Designing a minibinder against a long, greasy helix edged with charge

A long helix that shows a stripe of leucine, valine and phenylalanine side chains poses a double problem for a binder. The stripe must be covered by hydrophobic side chains, while the charged and polar residues along its edges need partners of their own, or at least neighbors that do not repel them. The target here was a MerR family transcriptional regulator from Bacteroidota, a family whose members commonly pair up through a long helix. The binder was an 86-residue minibinder. Both the structures and the effects on binding described below were computed, and none has been tested at the bench.

Target sequence: MSENQLITIEQICTNYGVPNSFIDSLREYELIEIITTSNVQCVHHDEVVHIEKMMRMYYDLNINMEGLDVVRRLLHQVETLQNEVNKLNNRLKNFEAI
Starting binder sequence: SDELDALGGDGGEGLREIARELIEFFEFTREVLLDIFERYARAYRERREAGESDDDIRAASDPDHNELQEKYDWVEYMLTVLRALL

Predicted complex (target, then binder):
């Protein structure tokens, strides 16, 4: 179960064609969480989407690691706002019921 | 701007592209909040016309006007900040 949810750093680097140094930089800036199991470094499969997005920003948009951290924080605020607006809309529907 | 260039290094244009996309998101969200404001105001008037007291309507309000105003103000603040960065 948990082993099926983990992806090794080697697999990520091979699948996406990025050097280990890129993953090391993401870890150094605390942009990803590395899990060590059975002496192998892995990430949870949910992290793969985040790594792919950061890879595209870094290599395609030339955003450095500091910039990735700023964008990550802004995207989190965007997600929070989306959730809050959705909740406000649902609560308003209850108030609209006469 | 010089701040975006410093954060992005060679990727200042990439950060500007992201900022422009965020501006579009916040502009859309502002329109949604304005729609919610209008619907809240209409529902309030309908309850008052039906005979409810202002105190009773405000006690039943969910979301209340202050909560809606706080979200709108934050969206306007973010738009101001993002536009200044471009």

On the target, the greasy stripe ran from V70 and V71 through L74, V78, L81 and L88 to L92 and F95. Beside it lay the acidic E84 and E96, the basic R91, and the polar Q77, Q82 and N89. Near one end, I63 sat between the polar N62 and N64. The starting binder met this surface with three helices, and it served as the first template.

The first variant carried three mutations: L to E at position 7, L to A at position 15 and R to Q at position 47. In the template, L7 rested on the target's V70 and its backbone hydrogen-bonded to N64, L15 covered I63, and the R47 side chain hydrogen-bonded to the backbone of F95. The predicted effect of the three together on binding was strongly detrimental, so the template stayed as it was. The model did not settle on a reliable placement for this binder, so no new contacts can be read. One plausible contributor is the negative charge that L7E set beside greasy V70.

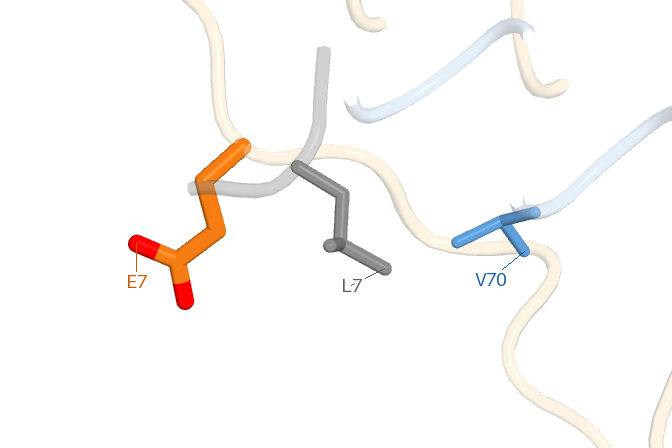
L7E near the target's V70, with the old side chain in gray, the new one in orange and the target in blue. Dashes in these pictures mark polar contacts in a single prediction; only those that persist from model to model count as bonds in the text.

Next came A to S at position 6, F to W at position 26 and P to W at position 63. A6 only grazed the target's N64, F26 lay on V78 and L81, and P63 touched L88, R91 and L92. Had these mutations gone ahead, the template was predicted to be merely matched as a binder, and it was kept. W26 held its old contacts and added Q77, while W63 kept only L92. Elsewhere, the binder's K71 lost its salt bridge to E84 and S61 gained contact with F95. Gains and losses may simply have offset each other.

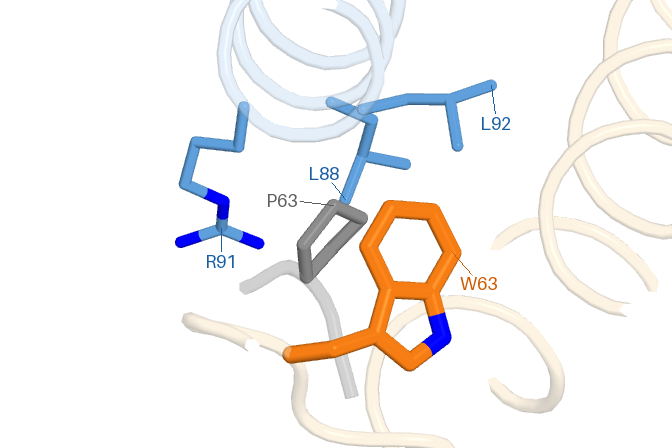
P63W beside the target's L88, R91 and L92.

Another variant combined E to W at position 46, S to I at position 61 and E to W at position 67. E46 had no lasting contact with the target and S61 just brushed F95, but E67 sat against L88 and formed a salt bridge with R91. Binding was evaluated computationally for the trio, which neither helped nor hurt, and the template did not change. I61 now rested on F95, and W67 spread over L81, E84, V85 and L88. The likely trade at position 67 was a charge pair given up for broader hydrophobic contact.

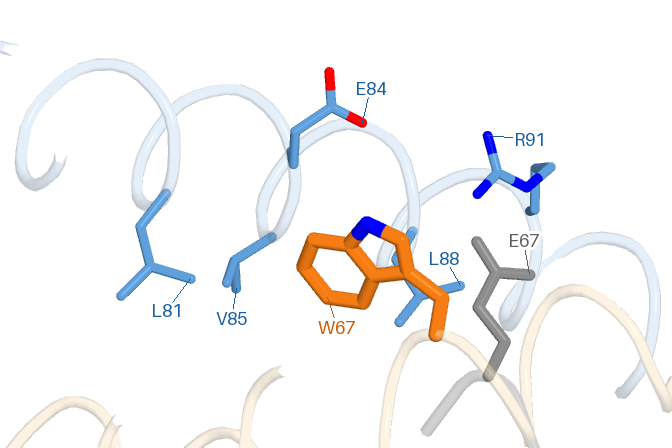
E67W among the target's L81, E84, V85, L88 and R91.

Four mutations followed: G to A at position 11, E to N at position 17, R to E at position 39 and R to K at position 47. G11 made a backbone-to-backbone hydrogen bond with the target's N62, and E17 hovered near L61. R39 hydrogen-bonded to N89, lay along L92 and formed a salt bridge with E96, while R47 held the backbone of F95. With these changes made, binding was predicted to be much poorer, and the template was retained. Again the model gave no trustworthy placement. R39E would have set one negative charge against another at E96, a probable part of the problem, though three other mutations came with it.

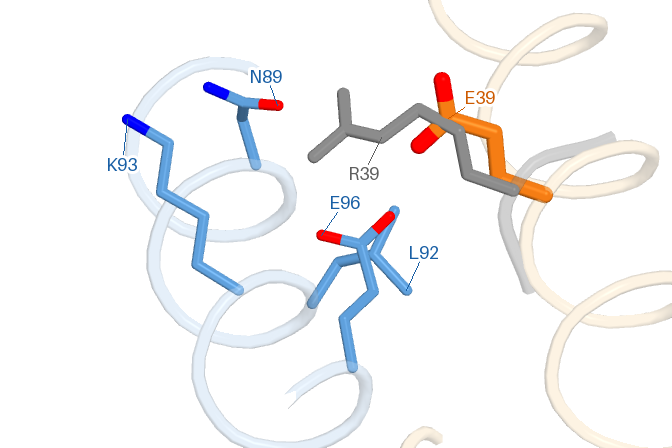
R39E laid onto the earlier design's pose, with the target's N89, L92, K93 and E96.

The template was then given G to H at position 9, L to T at position 22 and A to Y at position 43. G9 scarcely met the target's N64, L22 sat on L74, and A43 touched F95 and E96. Assessed by modeling, the binder performed like the template, which was left unchanged. H9 reached N62 and N64 and formed a backbone hydrogen bond with N62, T22 stayed on L74, and Y43 kept F95 but not E96. The binder's G11 lost its own bond to N62, so H9 may have replaced that contact more than added to it.

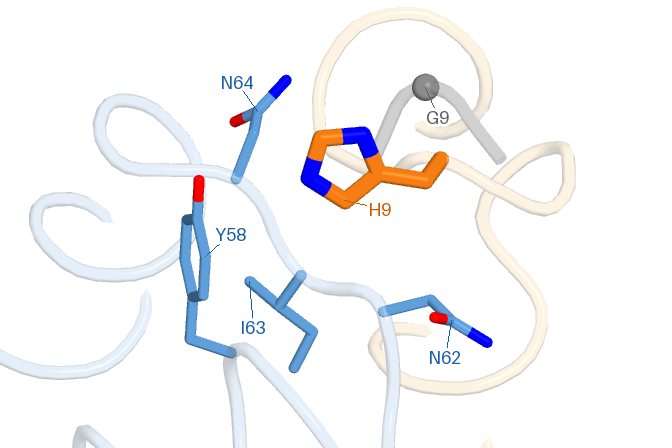
G9H near the target's Y58, N62, I63 and N64.

The following variant had L to V at position 7, R to F at position 39 and D to E at position 62. L7 and R39 made the contacts already described, and D62 formed a salt bridge with the target's R91. Together, the mutations were predicted to make binding far weaker, and the template stood. No dependable placement emerged, so the loss cannot be traced contact by contact. F39 has no charge to offer E96, which may have mattered. D62E kept its negative charge, so charge alone gives no reason to blame it.

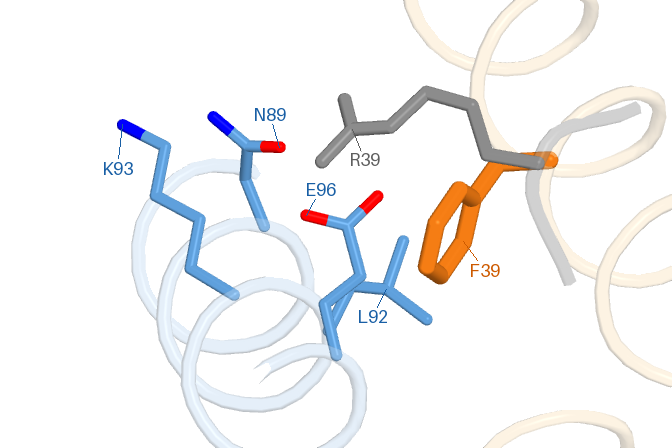
R39F near the target's N89, L92, K93 and E96.

Four more mutations were combined: E to A at position 46, A to M at position 60, S to G at position 61 and D to T at position 62. E46 was idle, A60 and S61 skimmed the target's F95, and D62 paired with R91. The predicted effect on binding was neutral, so the template carried on. M60 now covered F95 and I98, the backbone of G61 hydrogen-bonded to R91, and T62 moved onto F95. Added hydrophobic contact from M60 may have made up for the lost salt bridge.

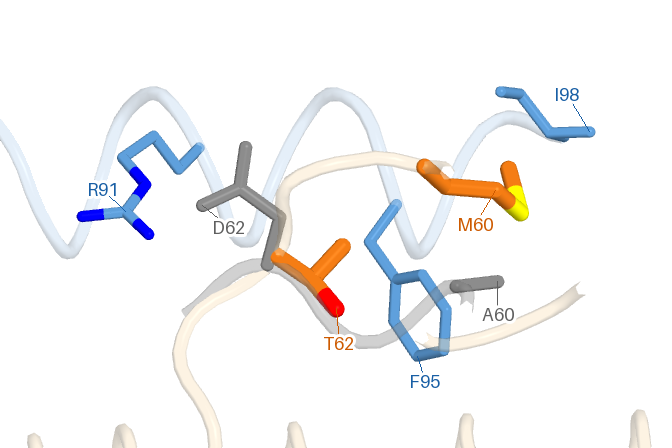
A60M and D62T near the target's R91, F95 and I98.

A different set changed D to N at position 10, L to N at position 15, F to W at position 25 and Y to A at position 40. D10 came close to the target's N62, L15 covered I63, F25 lay on V78, L81 and Q82, and Y40 sat against L92 and F95. Had this set gone ahead, the template was predicted to remain the better binder, and it did remain the template. W25 lost L81, while N15 and A40 retained only faint contact with their old partners. Alanine's small side chain probably left L92 and F95 less well covered than tyrosine had.

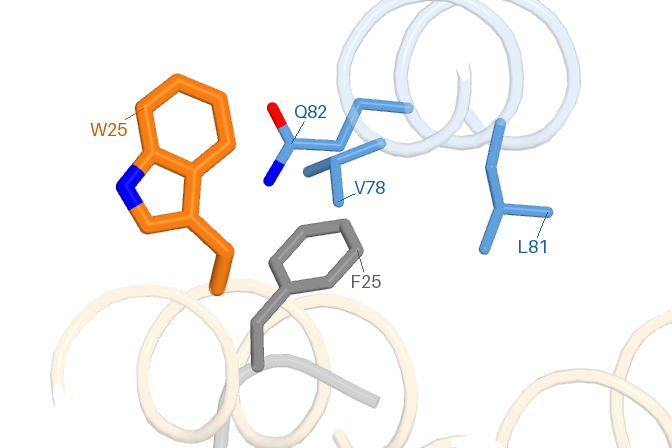
F25W beside the target's V78, L81 and Q82.

Three mutations came next: D to S at position 10, I to V at position 18 and Y to A at position 44. D10 was still only near N62, I18 touched the target's M57, L61 and V71, and Y44 grazed F95. Binding was evaluated by prediction for this variant, and the mutations helped. All three were carried into a new template. V18 kept V71 but gave up M57 and L61, while A44, A60 and S61 all settled on F95. That closer grouping around F95 is suggestive, but the contacts do not show which mutation produced the gain.

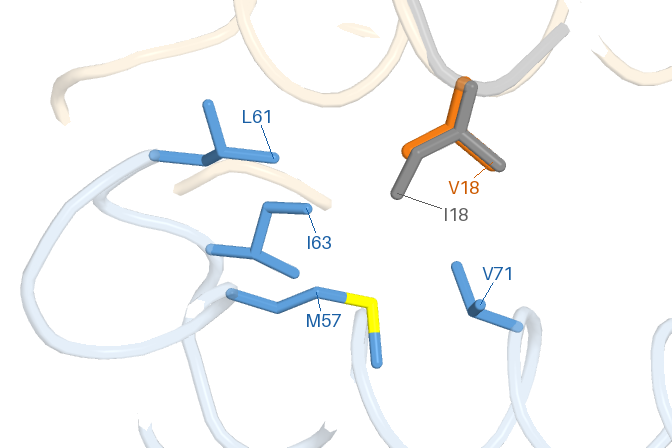
I18V near the target's M57, L61, I63 and V71.

From this template, the mutations were V to A at position 32, A to N at position 43 and S to P at position 61. V32 barely reached the target's V85, A43 lay against F95 and E96, and S61 rested on F95. With the three made, binding was expected to be far poorer, and the new template held. N43 lost E96, P61 stayed on F95, and L7's backbone lost its bond to N64. A polar N43 may suit F95 less well than alanine, but the surviving contacts do not explain so large a drop.

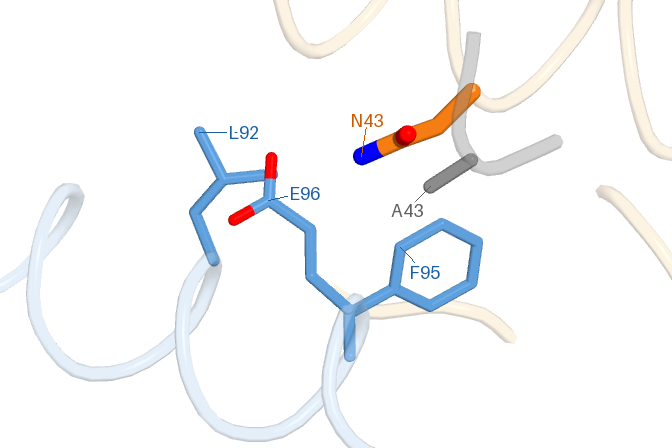
A43N near the target's L92, F95 and E96.

Another variant joined R to K at position 39, Y to R at position 40 and L to F at position 68. R39 still bridged N89 and E96 on the target, Y40 covered L92 and F95, and L68 sat on L88. Assessed in the model, the binder underperformed the template by a wide margin, and nothing was carried forward. Its placement was too uncertain to yield contacts. K39 kept the positive charge, so loss of charge there cannot be the cause; a charged R40 facing greasy L92 and F95 is a likelier one.

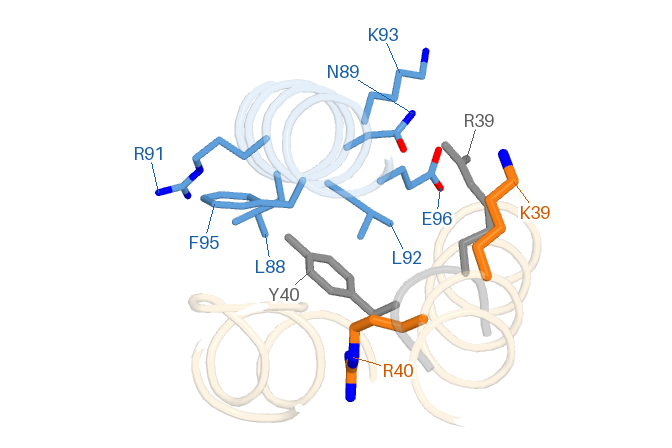
R39K and Y40R with the target's L88, N89, R91, L92, K93, F95 and E96.

Four mutations were then made: L to S at position 15, L to F at position 22, V to Q at position 32 and I to M at position 36. L15 rested on the target's I63, L22 on L74, and I36 on N89 and L92, while V32 was barely in touch with V85. The mutations were predicted to make binding stronger, and all four joined the template. F22 now spanned V71, L74, L75 and V78, and M36 added L88. S15 made only slight contact, and Q32 made none that lasted. The larger aromatic side chain at position 22 plausibly covered more of the greasy stripe, though its share of the gain was not isolated.

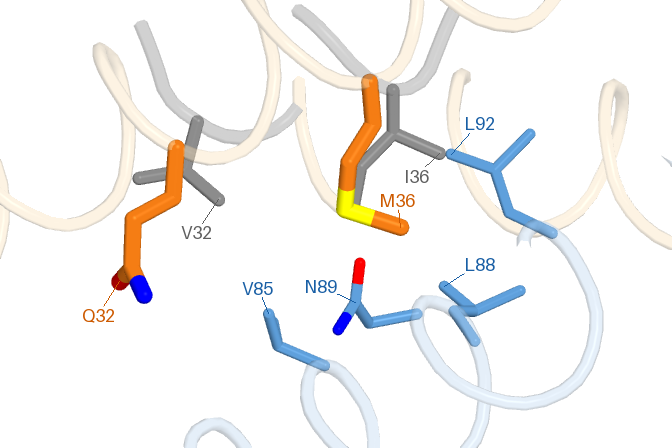
V32Q and I36M near the target's V85, L88, N89 and L92.

The updated template next received L to P at position 7, L to A at position 33, I to M at position 57 and K to E at position 71. L7 now lay on the target's I63 and V70, L33 on V85, and K71 on L81 and E84, while I57 only skirted F95. The predicted effect on binding was strongly detrimental, and the template was unchanged. With no reliable placement, the contacts offer no account. K71E would have swapped an attractive charge near E84 for a repelling one, a reasonable suspect among four.

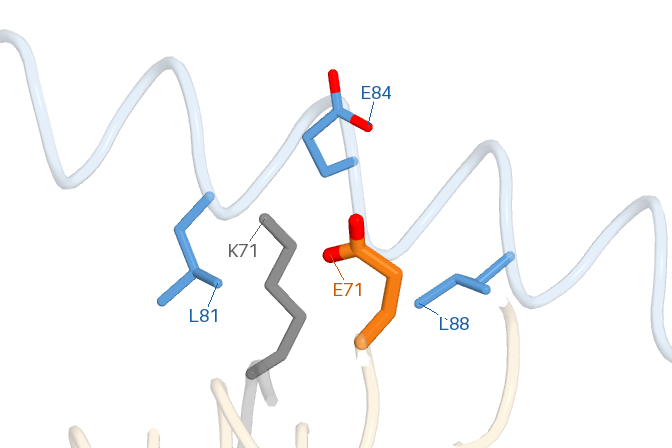
K71E laid onto the earlier design's pose, with the target's L81, E84 and L88.

Then came A to V at position 6, L to K at position 7, A to V at position 44 and R to E at position 47. A6 touched the target's E66, L7 covered I63 and V70, A44 was close to F95, and R47 lay on F95 and I98 while its side chain bonded to the backbone of F95. Had these gone ahead, the template was predicted to stay the better binder, and it was kept. V6, K7 and V44 all lacked steady contact, and E47 scarcely met F95. Putting a charge at position 7, where the target is greasy, probably cost hydrophobic contact.

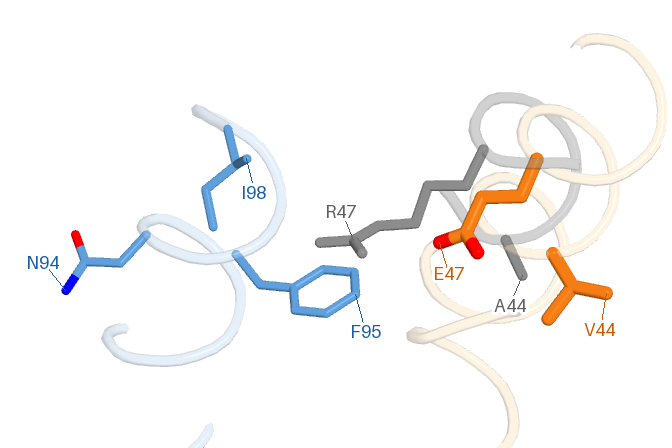
A44V and R47E near the target's N94, F95 and I98.

The next mutations were A to F at position 44, A to I at position 60 and L to M at position 68. A44 made slight contact with the target's F95, A60 sat on the same residue, and L68 was near L88. Binding was evaluated by modeling for this variant, and the mutations neither helped nor hurt. The template was not altered. F44 still made only slight contact, I60 stayed on F95, and M68 rested more firmly on L88. The added hydrophobic bulk apparently found little new surface to cover.

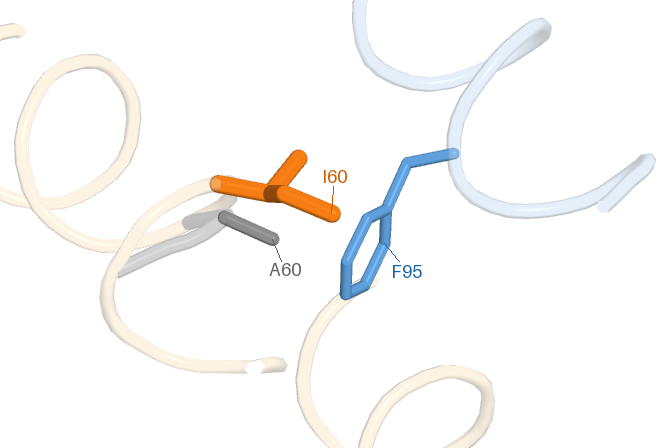
A60I against the target's F95.

A further variant changed E to A at position 3, F to K at position 25, W to E at position 74 and V to A at position 81. E3 hovered near the target's V70 and R73, F25 lay on V78, L81 and Q82, and W74 sat on Q77 and L81. V81 had no steady contact. With these made, binding was predicted to be better, and all four were accepted. K25 kept V78, while E74 stayed on L81 and hydrogen-bonded to Q77, despite lying close to the like-charged E84. Polar E74 may suit Q77 better than tryptophan did, but the gain belongs to the set as a whole.

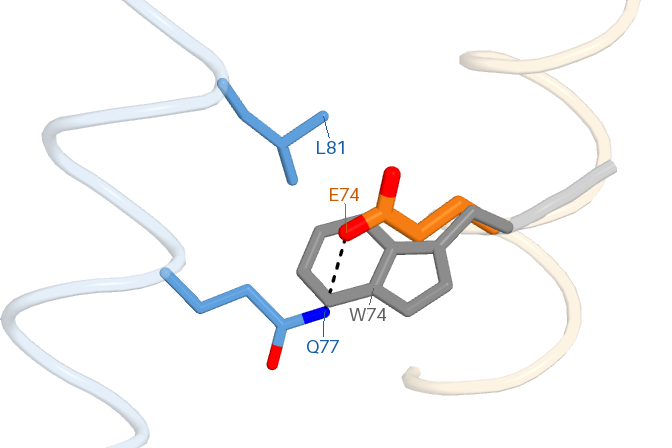
W74E near the target's Q77 and L81.

That variant was the best design overall, and its predicted binding was far better than the starting binder's. It combined the mutations from the three accepted variants.

Final binder sequence: SDALDALGGSGGEGSREVAREFIEKFEFTREQLLDMFERYARAARERREAGESDDDIRAASDPDHNELQEKYDEVEYMLTALRALL

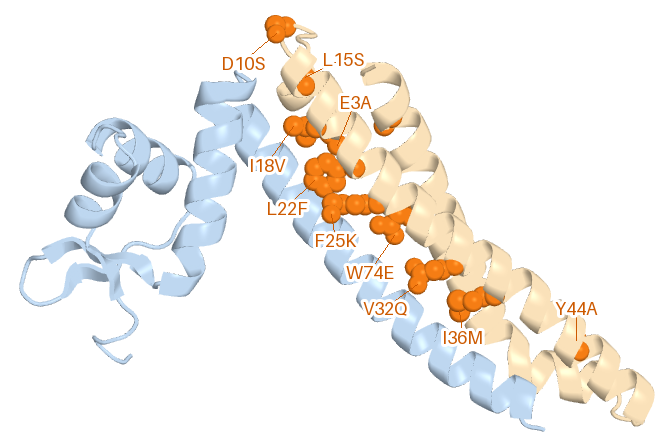
The whole final complex, with the target in pale blue, the binder in pale orange and the side chains that differ from the start as orange spheres.

What this target wants, as far as the predictions show, is a hydrophobic core with well-matched charges at its edges. The predictions favor leucine at position 7, against I63 and V70; E, V, P and K there all appeared in losing variants. They also favor large hydrophobic side chains at positions 22 and 36, with F22 and M36 both arriving in a winning set. L33, on V85, and Y40, on L92 and F95, look worth keeping, since L33A, Y40A and Y40R each came with a loss.

At the edges, the predictions favor R39, which pairs with E96 and bonds to N89, and R47, which holds the backbone of F95. Every replacement tried at either position, lysine included, sat in a losing variant. K71 suits acidic E84. Other places were more forgiving: tryptophan at position 67 and larger hydrophobic residues at position 60 were predicted to change little, and serine at position 15 was part of a gain. Positions 25 and 74 accepted K and E at the rim of the stripe.

The things to avoid are charge facing the greasy stripe at positions 7 and 40, and negative charge at positions 39 and 71, near E96 and E84. E74 shows that this last caution is not absolute. Because mutations were always tried in groups, these are leanings to test one at a time, not settled rules.